Biochemist: An aspartate flanked by a lysine and a glycine marks this site on a bacterial acylneuraminate cytidylyltransferase. We start from a 75-residue minibinder.

Target: MSTVACIFARAGSKGIPNKNIQTFSGKPLISWSVELALQIRQINEVFVSTDSEEIAEIARMAGATIPFIRPSELATDTSPEWDSWQHFINYLTDKDGRLPDVFLSLPATAPLRSTIDVENCLNEFKKGGADFVIGITPSQRNPYYNMVKKGEDNQVNLVIQQVEKYSRRQDTPEIFDLTTICYVGKPSTILTKNSIFEGKVAGVEIPRERAIDIDTELDFQIAEFLFKSKANQ

Starting binder: MSDMDRWRLKLAFIRVLKAIRNYIDRREDYDRARRGEPEVSREELRRLRRGVGNRLQDVADEIRRFFDILFRILQ

Co-folded model of the target and the binder:
Amino acid sequence: MSTVACIFARAGSKGIPNKNIQTFSGKPLISWSVELALQIRQINEVFVSTDSEEIAEIARMAGATIPFIRPSELATDTSPEWDSWQHFINYLTDKDGRLPDVFLSLPATAPLRSTIDVENCLNEFKKGGADFVIGITPSQRNPYYNMVKKGEDNQVNLVIQQVEKYSRRQDTPEIFDLTTICYVGKPSTILTKNSIFEGKVAGVEIPRERAIDIDTELDFQIAEFLFKSKANQ
Amino acid sequence: MSDMDRWRLKLAFIRVLKAIRNYIDRREDYDRARRGEPEVSREELRRLRRGVGNRLQDVADEIRRFFDILFRILQ
């Protein structure tokens, strides 16, 4: 069985300049994801796909394989990450003469994930019956009850408007947030479909304190605080 | 030897070991297919053989990098 992990990291970022290589608790942000993936026995090989020679060198120093420098057209502000997943899988299939058995994406922006989070996702995928497994966490917001869309003239309406039988939170369906902790996928489905939810998707619940995704400076500060707090335990 | 030099050398050695494992795994895929376990087309068999060659080249490359680092440290 061939389980391959890839961390997709481009040079550009809208929120935090050079986010993937900014120092996070003493190491470049991307290095934490690379080093965590290397600790997982189920993962046969850890790659980084990047358009940046600087990111590539940092990732290589952390132990990742740099199979190529990503074509610039796959690293723009508008290029779908899905295209980068397909590009990577096509590369490896050509190199090995076969599809990998399991594809794993571990975004650098989730530095608080643990090895057990990734192992739980891999184990759920290996049960069969799903094309993808994603990490999920219970949502503090609910589109049936306390999430709204803003329309014209600052008017607001619930994201999901239903008959009035949902008057309390406990009356609504259980809702989860997607996380960037772990994406596990079937390579053949990735090559033939256009998105994760075109396949069968299973969720694995991740503790909220490990599920933070870094997008803004505030996210970065919160994640670093939580990381240091755990290190002091 | 500095702590950074020790880390760089250890990492280079781990890369060699992983390259060897990847080569062995591709060799096993090819050998199973040659035995018909499962039976594959002649074209598939050729692609598997090319995969073995590509991974053997990775082993050679990682061994070279390991010795380049080692000799630089030992100077």
């Amino acid at each position: 069985m061939s389980t391959v992990a890839c961390i997709f990291a481009r040079a550009g970022s809208k929120g935090i300049p050079n986010k993937n290589i900014q120092t996070f608790s003493g190491k470049p942000l991307i290095s934490w994801s690379v080093e965590l993936a290397l600790q997982i026995r189920q993962i046969n090989e850890v790659f980084v796909s990047t358009d940046s020679e600087e990111i590539a060198e940092i990732a290589r120093m952390a132990g990742a394989t740099i199979p190529f420098i990503r074509p610039s057209e796959l690293a723009t502000d508008t290029s779908p990450e899905w295209d980068s997943w397909q590009h990577f899988i096509n590369y490896l299939t050509d190199k090995d003469g076969r599809l990998p058995d399991v594809f794993l994406s571990l975004p650098a922006t989730a530095p608080l994930r643990s090895t057990i989070d990734v192992e739980n996702c891999l184990n759920e995928f290996k049960k069969g019956g799903a094309d993808f497994v994603i990490g999920i966490t219970p949502s503090q917001r609910n589109p049936y009850y306390n999430m709204v869309k803003k329309g014209e003239d600052n008017q607001v309406n619930l994201v999901i408007q239903q008959v009035e039988k949902y008057s309390r939170r406990q009356d609504t369906p259980e809702i989860f947030d997607l996380t960037t902790i772990c994406y596990v996928g079937k390579p053949s489905t990735i090559l033939t479909k256009n998105s994760i939810f075109e396949g069968k998707v299973a969720g694995v619940e991740i503790p909220r304190e490990r599920a933070i995704d870094i997008d803004t400076e505030l996210d970065f500060q919160i994640a670093e605080f939580l990381f240091k707090s755990k290190a002091n335990q | 030897m500095s702590d950074m030099d020790r880390w760089r050398l250890k990492l280079a050695f781990i890369r060699v070991l992983k390259a060897i494992r990847n080569y062995i795994d591709r060799r096993e895929d090819y050998d199973r297919a040659r035995r018909g376990e499962p039976e594959v087309s002649r074209e598939e068999l050729r692609r598997l053989r090319r995969g073995v060659g590509n991974r053997l080249q990775d082993v050679a490359d990682e061994i070279r990098r390991f010795f380049d680092i080692l000799f630089r440290i030992l100077q």

Structural biologist: That is the target's Asp96, which faces both binder helices. All structures and binding effects here are inferred by computation, not observed.

Biochemist: What do L11M and L48K do?

Structural biologist: Binder Leu11, in helix 1, rests against target Met61, Ala62 and Gly63; Leu48, in helix 2, grazes target residues 96 to 98. The variant ranks lower than the start, which remains the incumbent. Met11 meets target Leu38 instead, and Lys48 stays marginal. Helix 1 seems to shift, costing binder Asn22 its hydrogen bond.

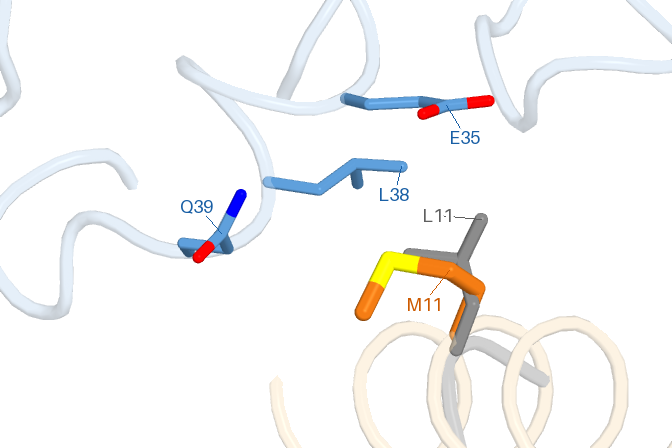
L11M near target Glu35, Leu38 and Gln39, old binder overlaid on the new pose, with the old side chain gray, the new orange and target residues blue. Each close-up shows one of several predicted models, with close polar atoms joined by dashes; the discussion ignores those that don't recur across predictions.

Biochemist: And K18V with N22Y?

Structural biologist: In helix 1, Lys18 brushes target Leu38 and Asn22 hydrogen-bonds to target Glu45. Computed binding goes down sharply. Tyr22 lies against both target Asn44 and Glu45, bonding to the Asn44 backbone, but Val18 holds nothing steadily. Valine may be too short, or tyrosine too bulky.

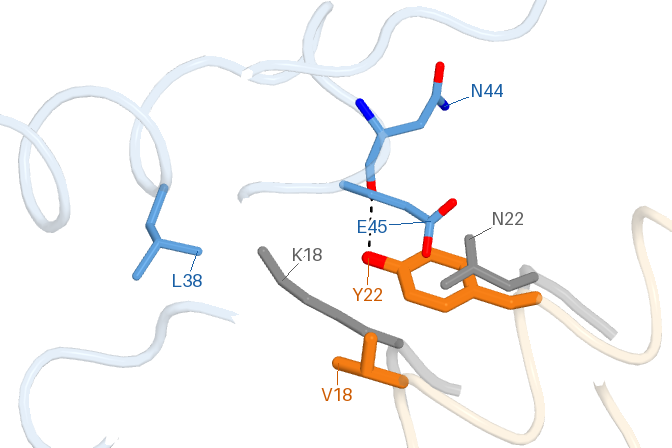
N22Y and K18V with target Leu38, Asn44 and Glu45.

Biochemist: What about R8D and L11Y?

Structural biologist: Binder Arg8 skims target Met61, beside Leu11's patch. Predicted affinity is lower. Asp8 has no lasting partner, and Tyr11 only grazes target Glu35, Leu38 and Ala62, suggesting the ring fits less snugly than leucine.

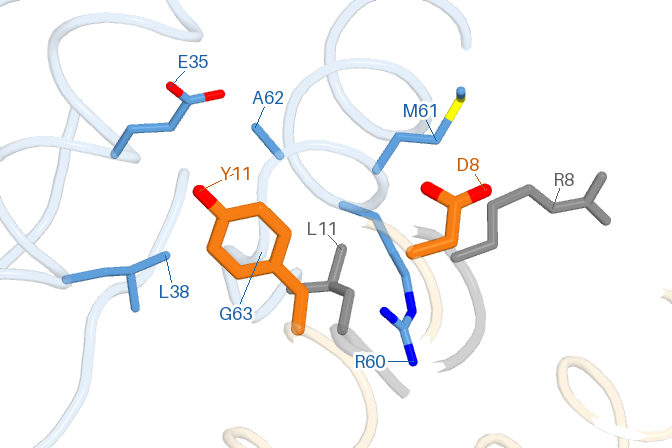
L11Y and R8D with target Glu35, Leu38 and residues 60 to 63.

Biochemist: Suppose helix 2 takes L48E and R55G.

Structural biologist: Leu48 is peripheral, while Arg55 forms salt bridges with target Glu45 and Asp96 and leans on Lys95. The predicted effect is strongly negative, and no reliable pose emerges. Glycine cannot bridge those acids and may loosen the helix.

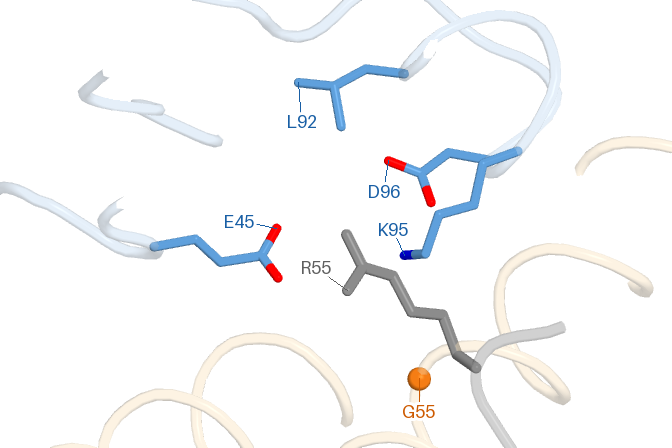
R55G with target Glu45, Leu92, Lys95 and Asp96.

Biochemist: How do L11W and R26K fare?

Structural biologist: Leu11 covers target residues 61 to 63; binder Arg26 lies against target Asp96, near the like-charged Arg98. This ranks far lower, with the binder's placement uncertain. Since lysine keeps the charge, tryptophan's bulk is my tentative suspect.

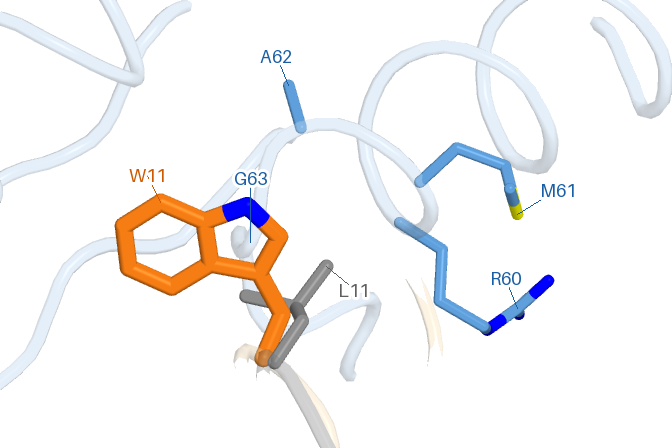
L11W overlaid on the earlier pose, beside target residues 60 to 63.

Biochemist: And R26L with R55S?

Structural biologist: Both binder arginines contact target Asp96, and Arg55 also reaches Glu45. Computed binding goes down steeply, leaving no trustworthy pose. Removing two positive charges probably leaves those acids without partners.

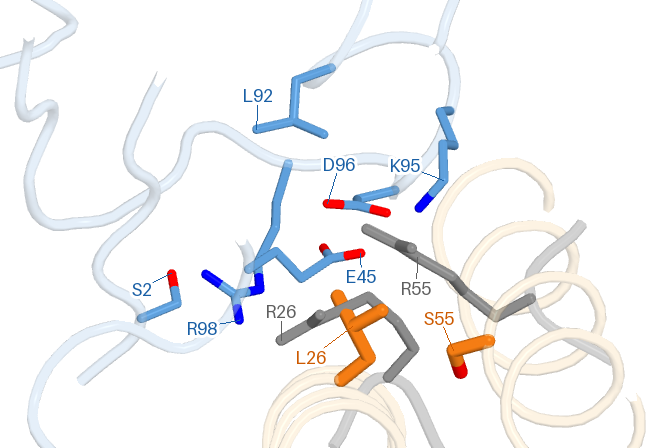
R26L and R55S with target Glu45, Lys95, Asp96 and Arg98.

Biochemist: What happens with R15S and N54D?

Structural biologist: Binder Arg15 hydrogen-bonds to the backbone of target Arg60, and Asn54 to that of Lys95. The variant ranks lower. Ser15 merely brushes target Leu38 and Gly63, Asp54 disengages, and binder Asp58 loses its salt bridge to target Lys95. Serine likely lacks the reach, and aspartate cannot donate to a carbonyl.

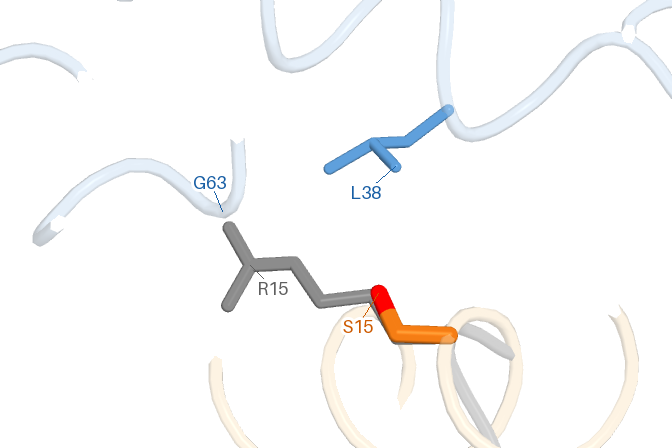
R15S near target Leu38 and Gly63, old binder overlaid on the new pose.

Biochemist: Take L48F and R55P.

Structural biologist: Binder Leu48 sits loosely by target Gly97, and Arg55 spans the two acids. Predicted affinity is much lower, and no arrangement is convincing. Proline removes the charge and probably distorts helix 2.

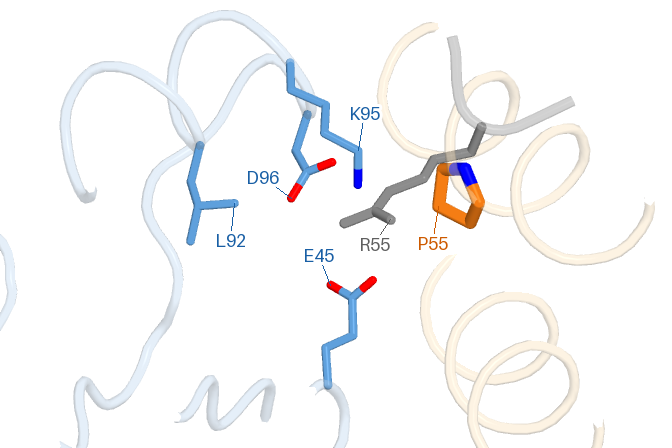
R55P with target Glu45, Leu92, Lys95 and Asp96.

Biochemist: What of R21T and N54W?

Structural biologist: Binder Arg21 rests on target Asn44, and Asn54 bonds to the target's Lys95 backbone. The predicted effect is heavily negative. Thr21 loses contact. Trp54 covers target Leu92, Lys95 and Asp96, but binder Asp58's salt bridge disappears. The added bulk apparently fails to repay the lost polar contacts.

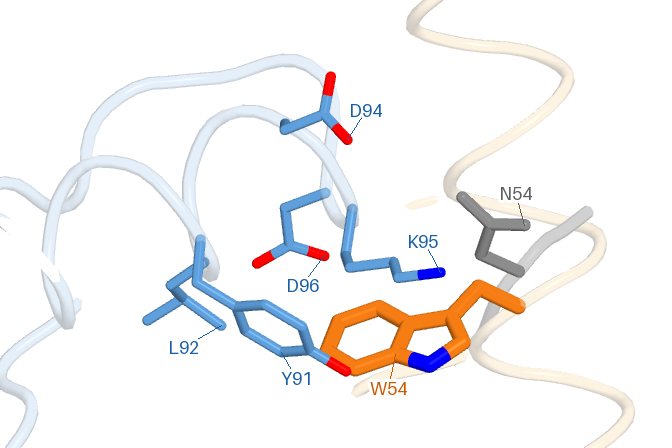
N54W with target Tyr91, Leu92, Lys95 and Asp96.

Biochemist: And W7F with G51A?

Structural biologist: In helix 1, Trp7 hydrogen-bonds to the backbone of target Met61; in helix 2, Gly51 hardly meets target Lys95 and Asp96. The variant ranks higher and becomes the incumbent. Phe7 settles against target Glu35, and Ala51 against Asp96. Binder Leu11 gains target Glu35 and Leu38, Lys18 bonds to the Leu38 backbone, and Asn22 gives up Glu45. The smaller ring may let helix 1 reseat while alanine fills a gap and steadies helix 2, though their shares are inseparable.

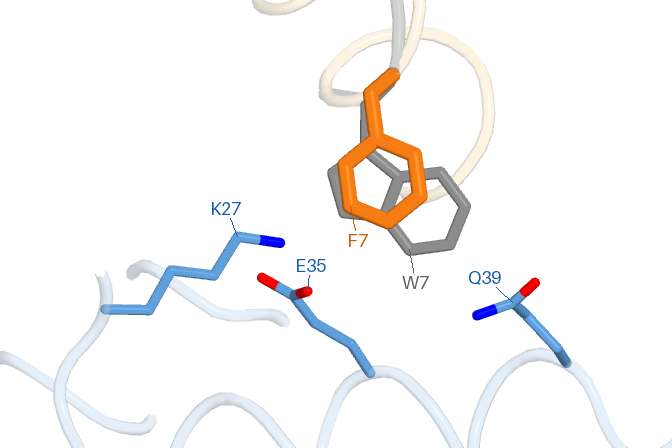
W7F near target Lys27, Glu35 and Gln39, old binder overlaid on the new pose.

Biochemist: From there, what do D25Y and R26H do?

Structural biologist: Binder Asp25 grazes target Asn44, and Arg26 lies against Asp96. Computed binding goes down. Tyr25 reaches target Met1 and Ser2 and hydrogen-bonds to Arg98 and Asp101, while His26 still meets Asp96. But binder Arg21 slips off target Asn44 and Asn54 loses its backbone bond, so the new contacts may pull the binder out of register.

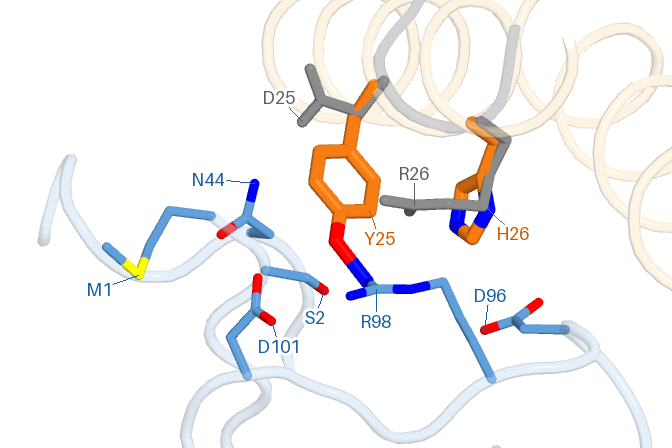
D25Y and R26H with target Met1, Ser2, Asp96, Arg98 and Asp101.

Biochemist: How about K18R and R21K?

Structural biologist: Binder Lys18 now hydrogen-bonds to the backbone of target Leu38, Ile40 and Ile43, and Arg21 to that of Arg41 and Ile43. The swap ranks far lower. Arg18 just skims target Leu38, and Lys21 Asn44. Charge is conserved, so geometry probably matters: lysine's compact tip can nestle among carbonyls, while arginine's broad one spans them.

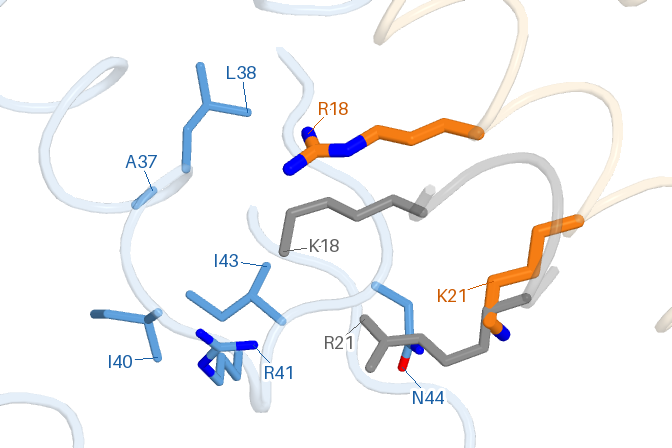
K18R and R21K with target Leu38, Ile40, Arg41, Ile43 and Asn44.

Biochemist: And K18F with R47I?

Structural biologist: Lys18 holds that backbone cluster, whereas binder Arg47 only brushes target Gly97. Predicted affinity is far lower, without a dependable pose. Phenylalanine has no donor for the carbonyls, which is the likelier cause.

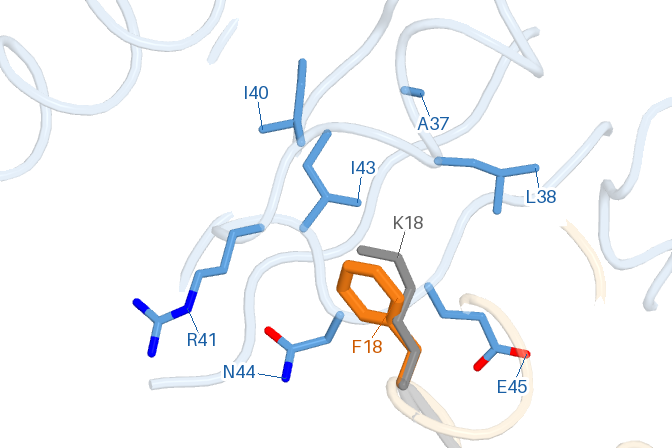
K18F overlaid on the earlier pose, with target Leu38, Ile40, Ile43 and Asn44.

Biochemist: What comes of A51G and D58Q?

Structural biologist: Binder Ala51 sits against target Asp96, and Asp58 pairs with Lys95 despite the nearby Glu45. Computed binding goes down a long way. Gly51 scarcely meets Asp96, and Gln58 only grazes target Glu45 and Thr65. Losing both methyl and salt bridge plausibly loosens helix 2.

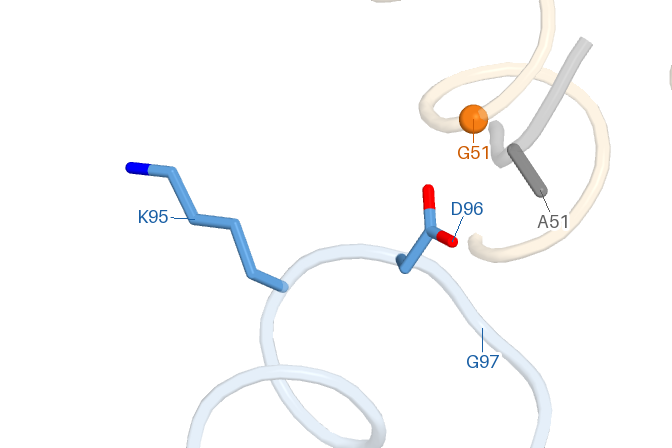
A51G with target Lys95, Asp96 and Gly97.

Biochemist: And R55K with D58T?

Structural biologist: Binder Arg55 bridges target Glu45 and Asp96, and Asp58 pairs with Lys95. The predicted effect is negative. Lys55 keeps both salt bridges, but Thr58 finds no partner, and some helix 1 packing fades. The missing acid may matter more than the change of base.

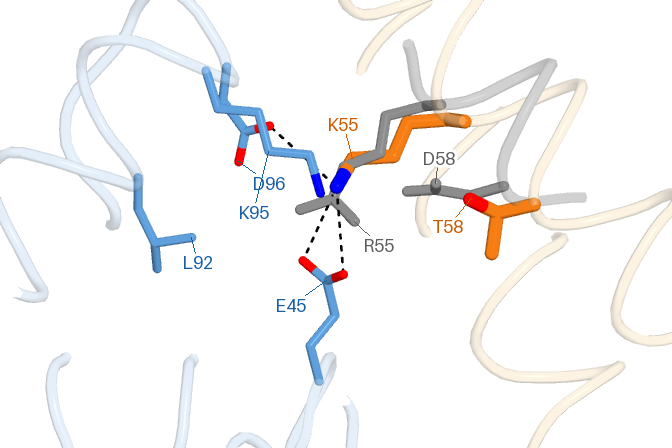
R55K and D58T with target Glu45, Leu92, Lys95 and Asp96.

Biochemist: What if charges reverse, with D29R and R47D?

Structural biologist: Binder Asp29 forms a salt bridge with target Arg98, and Arg47 is marginal at Gly97. The variant ranks much lower. Arg29 gains a bridge to target Asp101 but lies against Arg98, so repulsion probably replaces attraction there. Asp47 stays marginal.

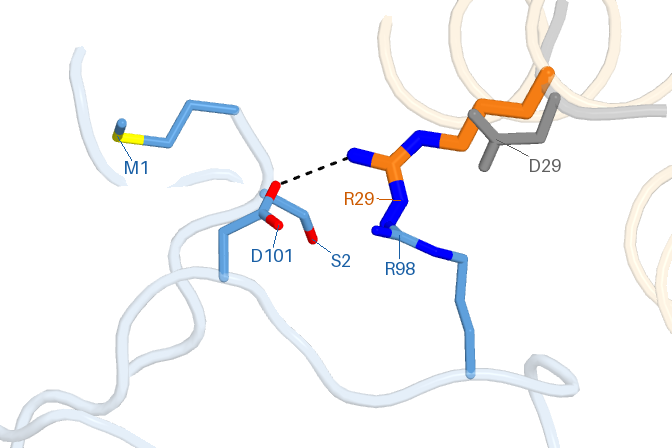
D29R with target Met1, Ser2, Arg98 and Asp101.

Biochemist: What about E44Q and A60G?

Structural biologist: Glu44 and Ala60, both in helix 2, have no steady partner on the target. Predicted affinity is higher, making this the incumbent. Gln44 hydrogen-bonds to the backbone of target Gly97, binder Phe7 adds Gln39, and Gly60 stays uninvolved. An amide can donate where a carboxylate cannot, which may help, though neither mutation appears alone.

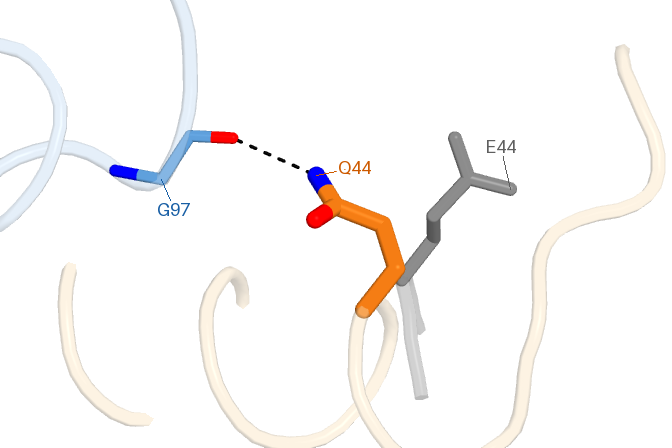
E44Q with target Gly97.

Biochemist: And M4Q with E62D?

Structural biologist: Binder Met4 grazes target Lys27, and Glu62 holds nothing consistently. Computed binding goes up, and both mutations are kept. Neither new side chain engages the target, so their contacts don't explain the gain. Elsewhere, binder Leu11 adds target Gln39, Arg15 bonds to the Ala64 backbone, and Asn54 nestles against Lys95.

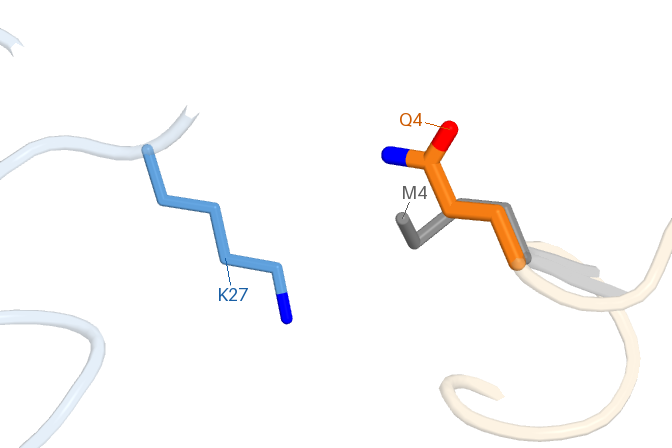
M4Q with target Lys27.

Biochemist: Which design is best overall?

Structural biologist: That one, carrying M4Q, W7F, E44Q, G51A, A60G and E62D. It ranks far higher than the start, with a confidently predicted interface.

Final binder: MSDQDRFRLKLAFIRVLKAIRNYIDRREDYDRARRGEPEVSREQLRRLRRAVGNRLQDVGDDIRRFFDILFRILQ

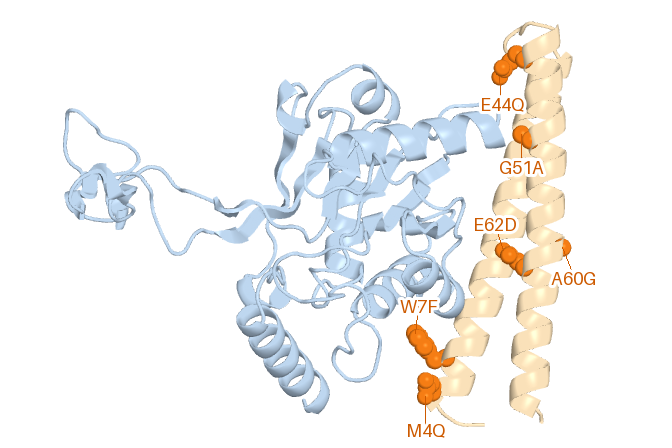
The final complex, target pale blue and binder pale orange, with side chains that differ from the start as orange spheres.

Biochemist: So what does this target want?

Structural biologist: Mutations come in pairs, so single-position preferences are inferences. On binder helix 1, the predictions favor moderate hydrophobes, Phe7 and Leu11, against the target's Glu35, Leu38 and Gln39 patch. They favor long donors for exposed target backbone: Arg15 at Gly63 and Ala64, and Lys18 and Arg21 along Leu38 to Ile43. Binder Asn22 bonds to target Asn44, Arg26 lies against Asp96, and an acid at 29 pairs with Arg98.

On helix 2, they favor a positive residue at 55, arginine here, between target Glu45 and Asp96, an acid at 58 for Lys95, and a small alanine at 51 against Asp96. Amides at 44 and 54 suit the target's backbone at Gly97 and Lys95, and binder Arg65 bonds to it at Arg60 and Met61.

The predictions argue against large aromatics at binder positions 11 and 54, replacing Lys18 or Arg21 even conservatively, removing the charges at 55 and 58, and reversing the one at 29.